The target is the flagellar basal-body rod protein FlgB from Parvularcula.

Target sequence: MLPNPSLLGLASAMARHAGHVHAVTADNVARADMRGAKAKEAARFGDALRGEPLQAKESRNPISLDSQLVRMAQNAGRHDAAITVWTKTLDLMRLAAGSPR

Starting minibinder sequence: DIDELVKEFEEAIDNLTEPEQIISILELFSKSFGEASPELGEDLFKLLAVAVKELTGASGREEAIKILKETAKEKKRIIEEYRRRQ

A model of the two together, with the target as the first chain:
């Protein structure tokens, strides 16, 4: 059963997970030319949401450079979205705190 | 149960009277992440990001309500699309 996060907690978890995914995909890309190299798989977002340490696992799959590049691009969007939620939530909190005036 | 969370979100929008309620309404949206699969959760997070961004630019209660109602419609559309594919 997954927790019910606050907006800031959710954004923090997504940013942390996006950083982890970036590191994993960058490592796979760096190893894509190595004969016999296997793709590492990122931890799941649920682990980040629960505050768990994020650890990559080696899979049995060979590295697909095209797949890793697509994943990297998609992940950049996830990181950007996390930053947006974080910063704009703080802005909304500031606006709400000033509203009675 | 995710359908009930959407209903609570929509009802909170209908009762919006004060700007400080916007955060608590968005927290109702966030409860869906406890019920969502990873794929659905990713799409809902992107929607949340758009909604929060638009709300910081809203010029009043009526615009905030419009943005939240559009968000609720899109949330339902995304959930329905996910169910058709699963």

Every structure and effect described here comes from computational prediction, not from measurement.

## Variant 1: L26N/F45M/L55F

Predicted binding strength for L26N/F45M/L55F is far lower than for the baseline, the best design so far and here the starting sequence. In the baseline, binder F45 on helix 3 lies against target L10, A11, M14, A81, A82 and V85, while binder L26 and L55 meet target L7 and L92. The variant cannot be placed reliably on the target. Replacing a rigid ring with a flexible chain, making one leucine polar and enlarging another could each disturb this nonpolar fit.

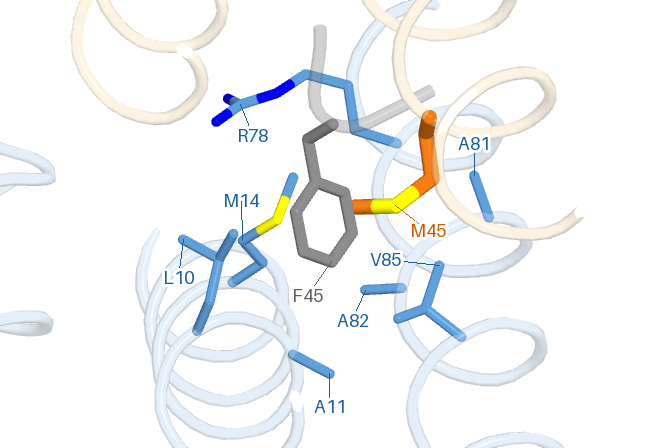
Binder F45M near target L10, A11, M14, A81, A82 and V85, with the old side chain gray, the new one orange and target residues blue. These views use one predicted model apiece and draw its polar contacts as dashes; the description keeps to bonds found in a majority of the models.

## Variant 2: I23V/L26Y

With I23V/L26Y, predicted binding goes down sharply. Both positions lie on binder helix 2 and contact target L7, with I23 also reaching target L92 and M93. Valine shortens that reach, and tyrosine adds bulk and a hydroxyl beside a nonpolar partner. Either might explain why no clear binding mode emerges.

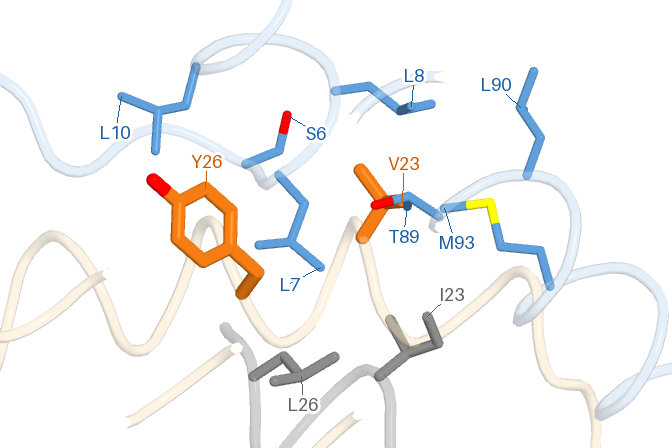
Binder I23V/L26Y overlaid on the baseline pose, near target L7, L10, T89 and M93.

## Variant 3: E20D/A36L/L48R

Introducing E20D/A36L/L48R greatly lowers the binder's predicted affinity. Binder E20 only grazes target A96, and A36 sits in a loop without lasting target contact, but L48 on helix 3 rests on target L7. The new complex is uncertain. L48R is the likeliest cause, since burying a charge against leucine costs hydration and supplies no compensating partner.

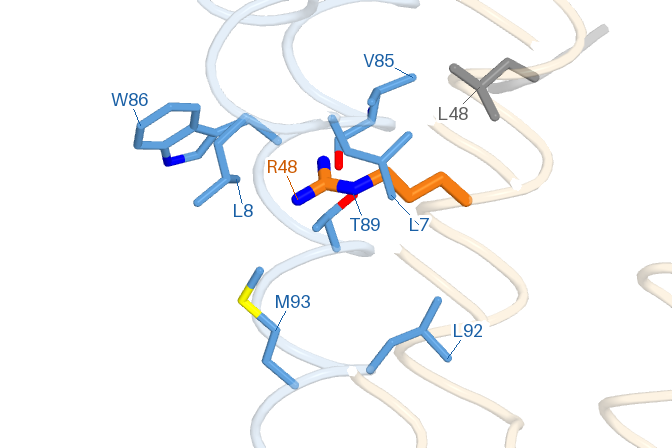
Binder L48R overlaid on the baseline pose, near target L7, V85, T89 and L92.

## Variant 4: E20I/F45N/T56P

The binder is modified through E20I/F45N/T56P, and its predicted affinity falls steeply, with no dependable pose. Asparagine is a small, polar substitute for binder F45 on its broad hydrophobic patch. Proline removes a backbone hydrogen-bond donor and may distort helix 3 where binder T56 meets target K88 and L92. Both are stronger suspects than the edit at peripheral E20.

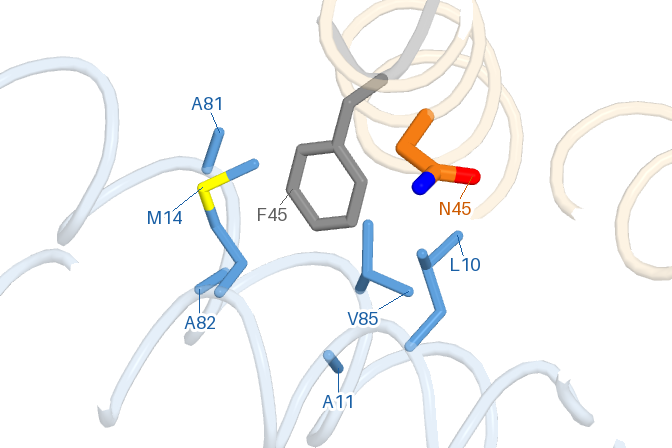
Binder F45N overlaid on the baseline pose, near target L10, M14, A81 and V85.

## Variant 5: E20S/F45V/A49V

Once E20S/F45V/A49V is in the sequence, expected affinity is much lower and the docking becomes unclear. Valine keeps binder position 45 hydrophobic but probably cannot span the surface the ring covers. One turn along, binder A49 sits against target A81, where branching may crowd the contact. Moving nonpolar bulk around does not necessarily preserve a fit.

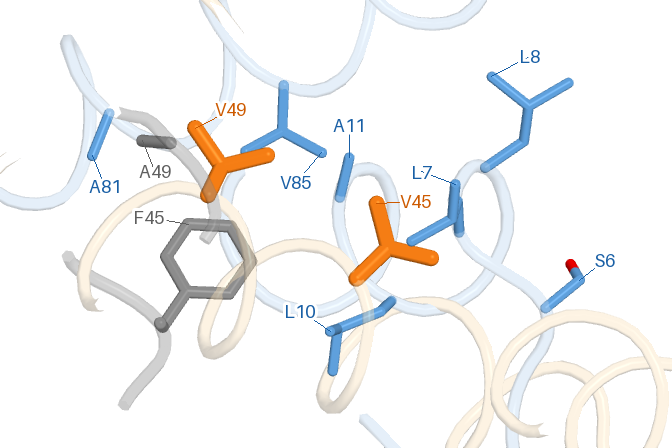
Binder F45V/A49V overlaid on the baseline pose, near target L10, A11, A81 and V85.

## Variant 6: I23F/S30A

The I23F/S30A variant looks like an improvement in predicted binding. Where binder I23 contacts target L7, L92 and M93, F23 contacts L7, T89, M93 and A96. Binder S30 only skims target P5, L7 and L10, whereas A30 settles against L7. Binder P19, E20 and I22 also gain contacts with target L95, A96 and L92, respectively.

Binder K31, E42 and K53 lose their packing against target N4, R78 and K88, although the E42 salt bridge to R78 survives. The larger ring and the less polar, helix-favoring alanine plausibly suit this hydrophobic face, but their contributions cannot be separated. Both edits enter the baseline.

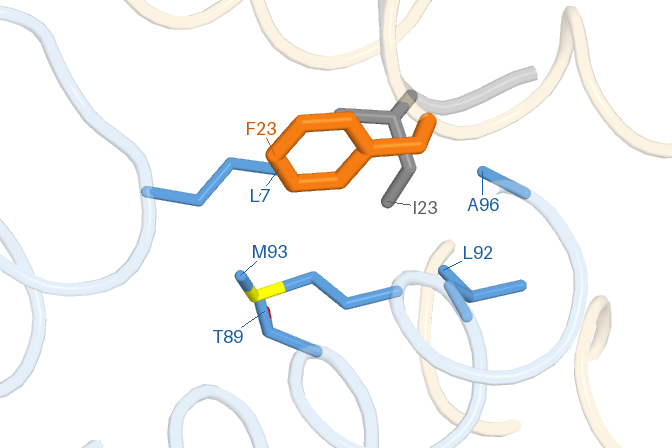
Binder I23F near target L7, T89, L92, M93 and A96.

## Variant 7: A30E/P38L

Binding for A30E/P38L is predicted to be far weaker than for the baseline, and its placement is unresolved. Glutamate puts a longer, charged group where binder A30 meets target L7, probably a poor match. Binder P38 only brushes target R44, though replacing it could also alter the start of helix 3.

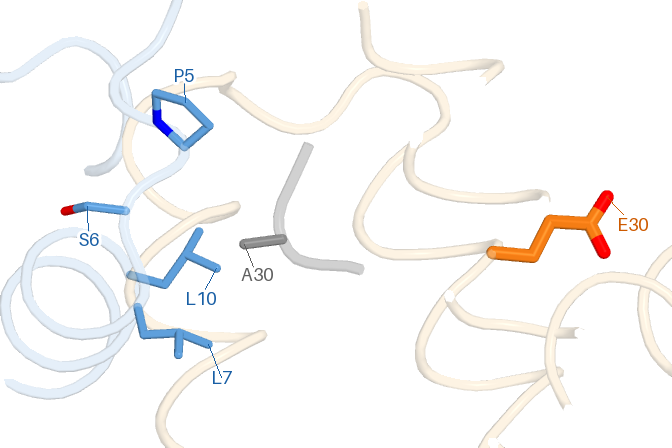
Binder A30E overlaid on the baseline pose, near target P5, S6, L7 and L10.

## Variant 8: F23I/Y82H

With F23I/Y82H, modelled binding drops a long way, leaving no trustworthy pose. The first edit removes the ring that reaches target L7, T89, M93 and A96, so the result is consistent with a useful role for binder F23. It is not a clean test: binder Y82 on helix 4 has no persistent target contact but might support the fold.

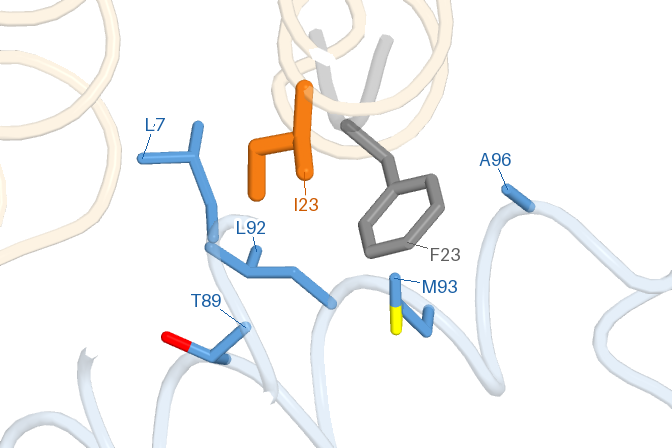
Binder F23I near target L7, T89, L92, M93 and A96.

## Variant 9: E27H/F45R

Introducing E27H/F45R lowers predicted affinity substantially. Binder E27 on helix 2 lies against target S6 and L7 and hydrogen-bonds to the L7 backbone, a geometry histidine may not reproduce. Arginine at binder position 45 brings a charge to the nonpolar patch around target M14 and V85. Either mismatch could account for the lack of a well-defined complex.

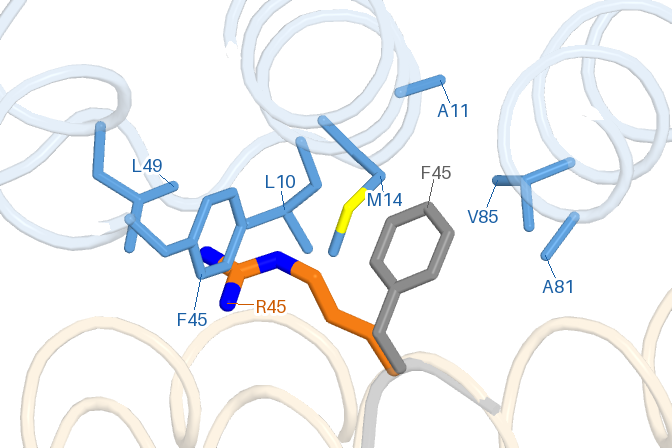
Binder F45R overlaid on the baseline pose, near target L10, M14, F45 and V85.

## Variant 10: E27D/E42Q

When the binder carries E27D/E42Q, its computed affinity falls markedly and its pose is in doubt. Both edits seem conservative, yet each alters a specific polar contact. Aspartate may be too short for the hydrogen bond from binder position 27 to the target L7 backbone. Glutamine lacks the charge with which binder E42, on helix 3, pairs with target R78.

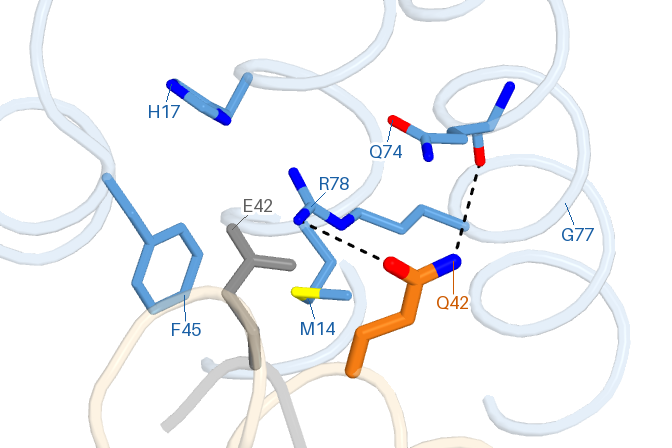
Binder E42Q near target M14, H17, F45 and R78.

## Variant 11: E27D/A30S

Once E27D/A30S is in place, predicted affinity is far lower. The variant cannot be docked with confidence even though binder E42 is retained. Both edits affect the approach to target L7, shortening its hydrogen-bond partner and returning a hydroxyl to a nonpolar contact. Suspicion of E27D grows, but undoing S30A may also contribute.

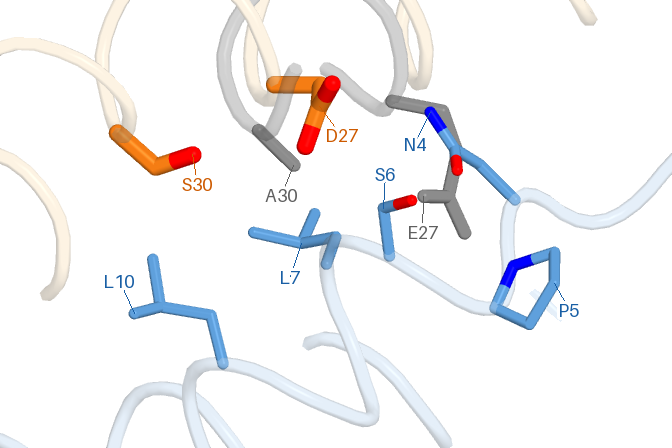
Binder E27D/A30S near target P5, S6, L7 and L10.

## Variant 12: E42Q/V52M

The E42Q/V52M variant looks like a large step backward in predicted binding, without a convincing pose. The charge facing target R78 is again removed, this time with binder E27 intact. Binder V52 on helix 3 fits against target V85 and K88, where a longer methionine may be hard to accommodate. The salt bridge may matter, but E42Q is not isolated.

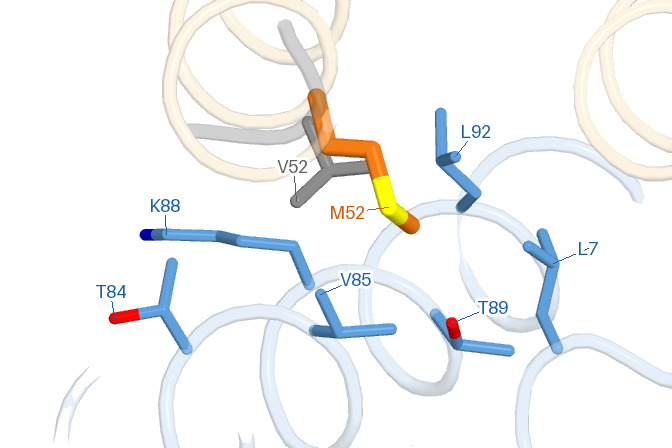
Binder V52M near target T84, V85, K88 and L92.

## Variant 13: E18G/L28K/G34S

Predicted binding strength for E18G/L28K/G34S is higher than for the baseline. Binder positions 18, in a loop, and 28, on helix 2, have no stable target contact before or after. G34 on helix 2 grazes target P3, while S34 lightly touches target L2, P3, N4 and P5. Binder P19 and E20 lose their packing on target L95 and A96.

These contacts do little to explain the gain. Serine may steady the helix beside the target's N-terminal segment, or the other edits may act through the binder's fold. All three are carried forward.

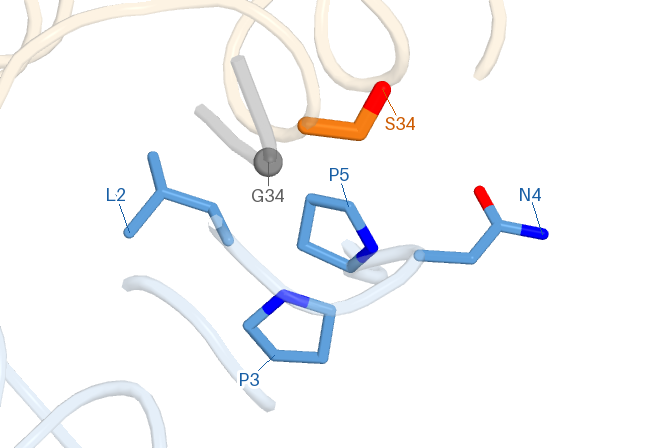
Binder G34S near target L2, P3, N4 and P5.

## Variant 14: E20V/F33L

With E20V/F33L, expected binding goes down heavily and no firm arrangement emerges. Binder F33 on helix 2 rests on target L10, and leucine may be too small to maintain that contact. Binder E20 is only in glancing contact with target L95 and A96, though valine's weaker preference for helices could also count.

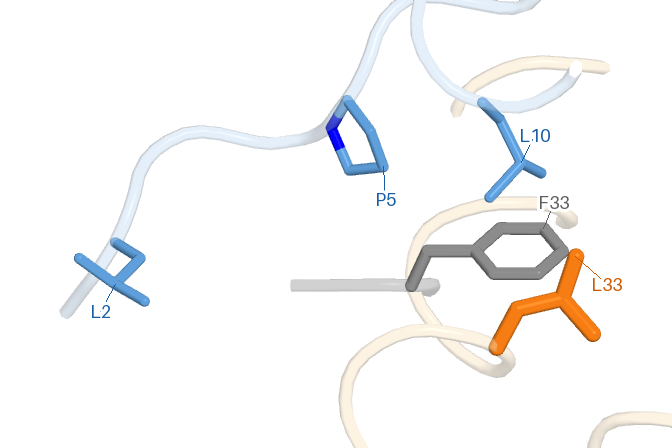
Binder F33L near target L2, P5 and L10.

## Variant 15: E20I/A49W

Introducing E20I/A49W greatly reduces modelled affinity. Binder A49 meets target A81 through a single methyl group, which suggests that the helices approach closely here. Tryptophan could wedge them apart, but the pose is too uncertain to confirm a clash or to clear E20I.

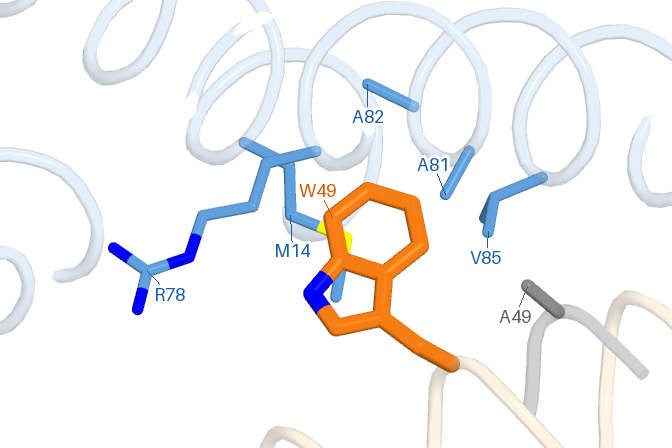
Binder A49W near target M14, R78, A81, A82 and V85.

## Variant 16: E20S/F33L/A49H

With the binder altered by E20S/F33L/A49H, predicted affinity falls a long way, and the complex is poorly defined. The side chain facing target L10 shrinks, while the one facing target A81 grows and becomes polar. Valine, tryptophan and histidine at binder position 49 all accompany large losses, consistent with limited room. Each also comes with an edit at binder E20, so that reading remains tentative.

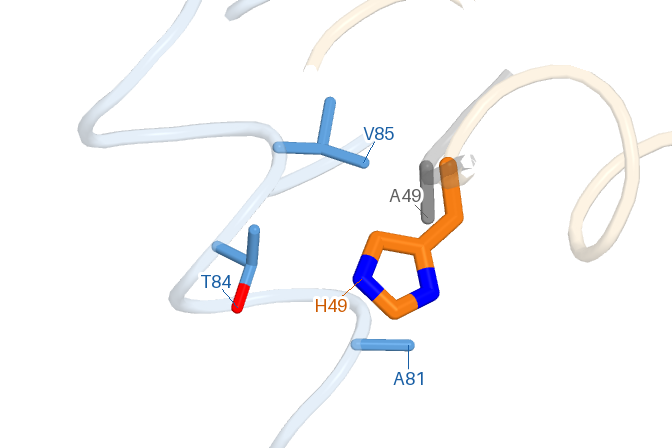
Binder A49H near target A81, T84 and V85.

## Variant 17: P38D/G41A

Once P38D/G41A is in the sequence, predicted affinity is higher. Both edits lie early in binder helix 3. P38 makes only a faint contact with target F45, whereas D38 lies against target R44 and G46 and forms a salt bridge with target R50. G41 has no consistent contact, but the methyl group of A41 meets target F45. The binder's own F45 now reaches that target ring too, while binder A30 loses its contact with target L7.

The pair appears to extend the interface, matching an acid to an arginine-bearing edge and a methyl to an aromatic surface. Alanine may also stabilize the helix. Both edits join the baseline, with the credit undivided.

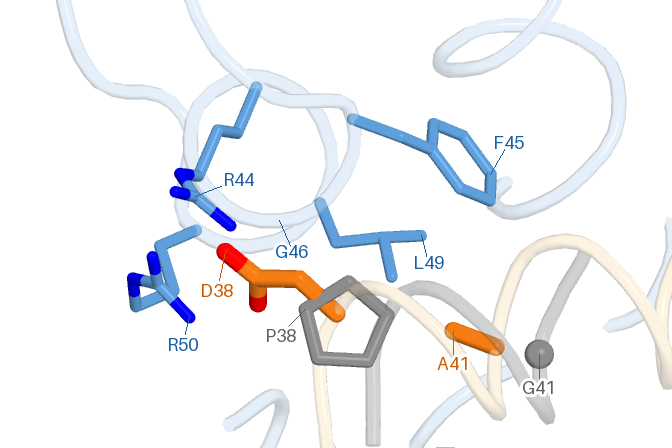
Binder P38D/G41A near target R44, F45, G46, L49 and R50.

## Variant 18: D38E/E42K/F45I

The D38E/E42K/F45I variant looks like a major setback for predicted binding and has no reliable pose. Glutamate keeps the charge at binder position 38 but changes its reach toward target R50. Lysine turns the attraction to target R78 into a likely repulsion. Isoleucine removes the binder ring that spans target L10, M14, F45 and V85. The last two seem the more disruptive.

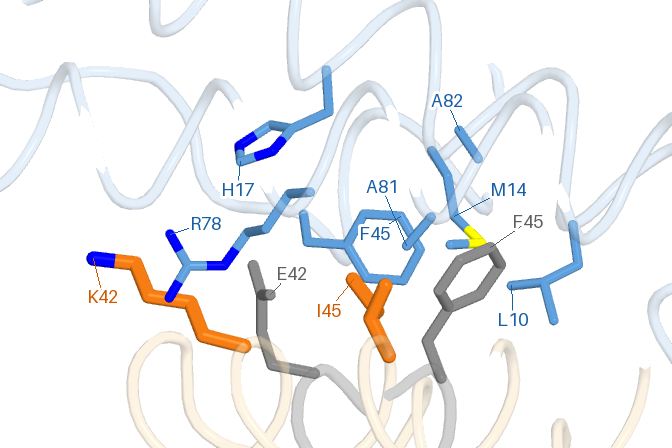
Binder F45I/E42K near target L10, M14, F45, R78 and A81.

## Variant 19: D38T/T56W

Binding strength for D38T/T56W is computed to be far below the baseline. Threonine cannot replace the salt bridge from binder D38 to target R50, and tryptophan may crowd the spot where binder T56 meets target K88. With the variant's position on the target unsettled, either explanation remains possible.

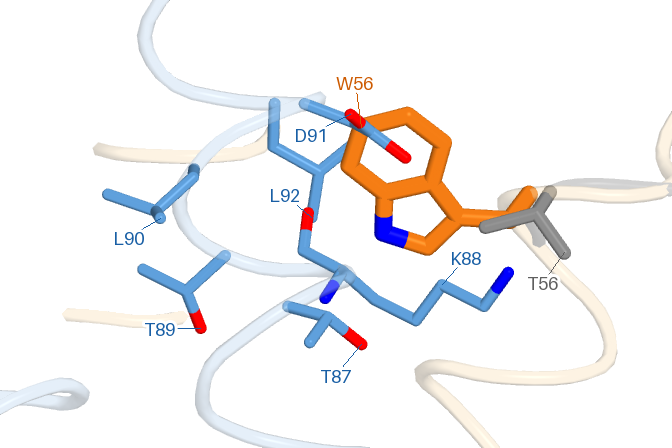
Binder T56W overlaid on the baseline pose, near target T87, K88, D91 and L92.

## What the target wants

The best design is variant 17, which carries E18G/I23F/L28K/S30A/G34S/P38D/G41A. Its interface is modelled with confidence, and its predicted binding is far stronger than that of the starting design.

Final sequence: DIDELVKEFEEAIDNLTGPEQIFSILEKFAKSFSEASDELAEDLFKLLAVAVKELTGASGREEAIKILKETAKEKKRIIEEYRRRQ

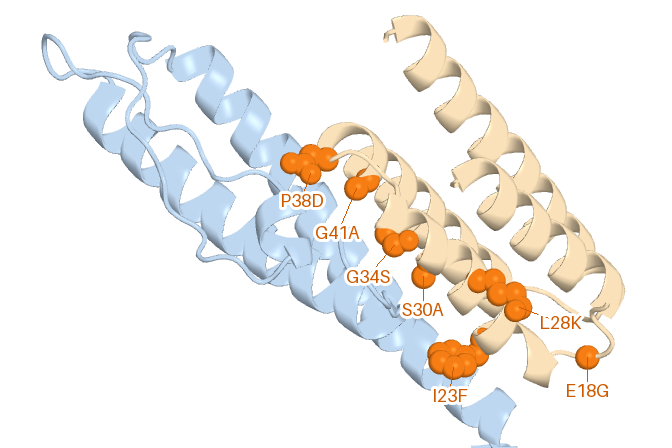
The final complex, with the target pale blue, the binder pale orange and side chains that differ from the start as orange spheres.

The predictions favor a hydrophobic face built from binder helices 2 and 3. Binder F45 covers the patch formed by target L10, A11, M14, F45, A81, A82 and V85. Binder F23 spans target L7, T89, L92, M93 and A96, and binder F33 meets target P5 and L10. Around these rings, binder L26 and L48 supply aliphatic contacts to target L7, and binder I22 to target L92.

Compact side chains are favored where the fit appears close: binder A41 against target F45, A49 against target A81, S34 against target P5, and V52 and T56 beside target K88. Acids provide the specific polar contacts, with binder E27 hydrogen-bonded to the target L7 backbone, D38 paired with target R50, and E42 with target R78.

The predictions argue against shrinking the aromatic residues, placing charges against the nonpolar face, enlarging binder positions 49, 52 or 56, and shortening, neutralizing or reversing the contacting acids. Because every variant combines edits, these preferences are inferences from the overall pattern, and no single position is tested alone.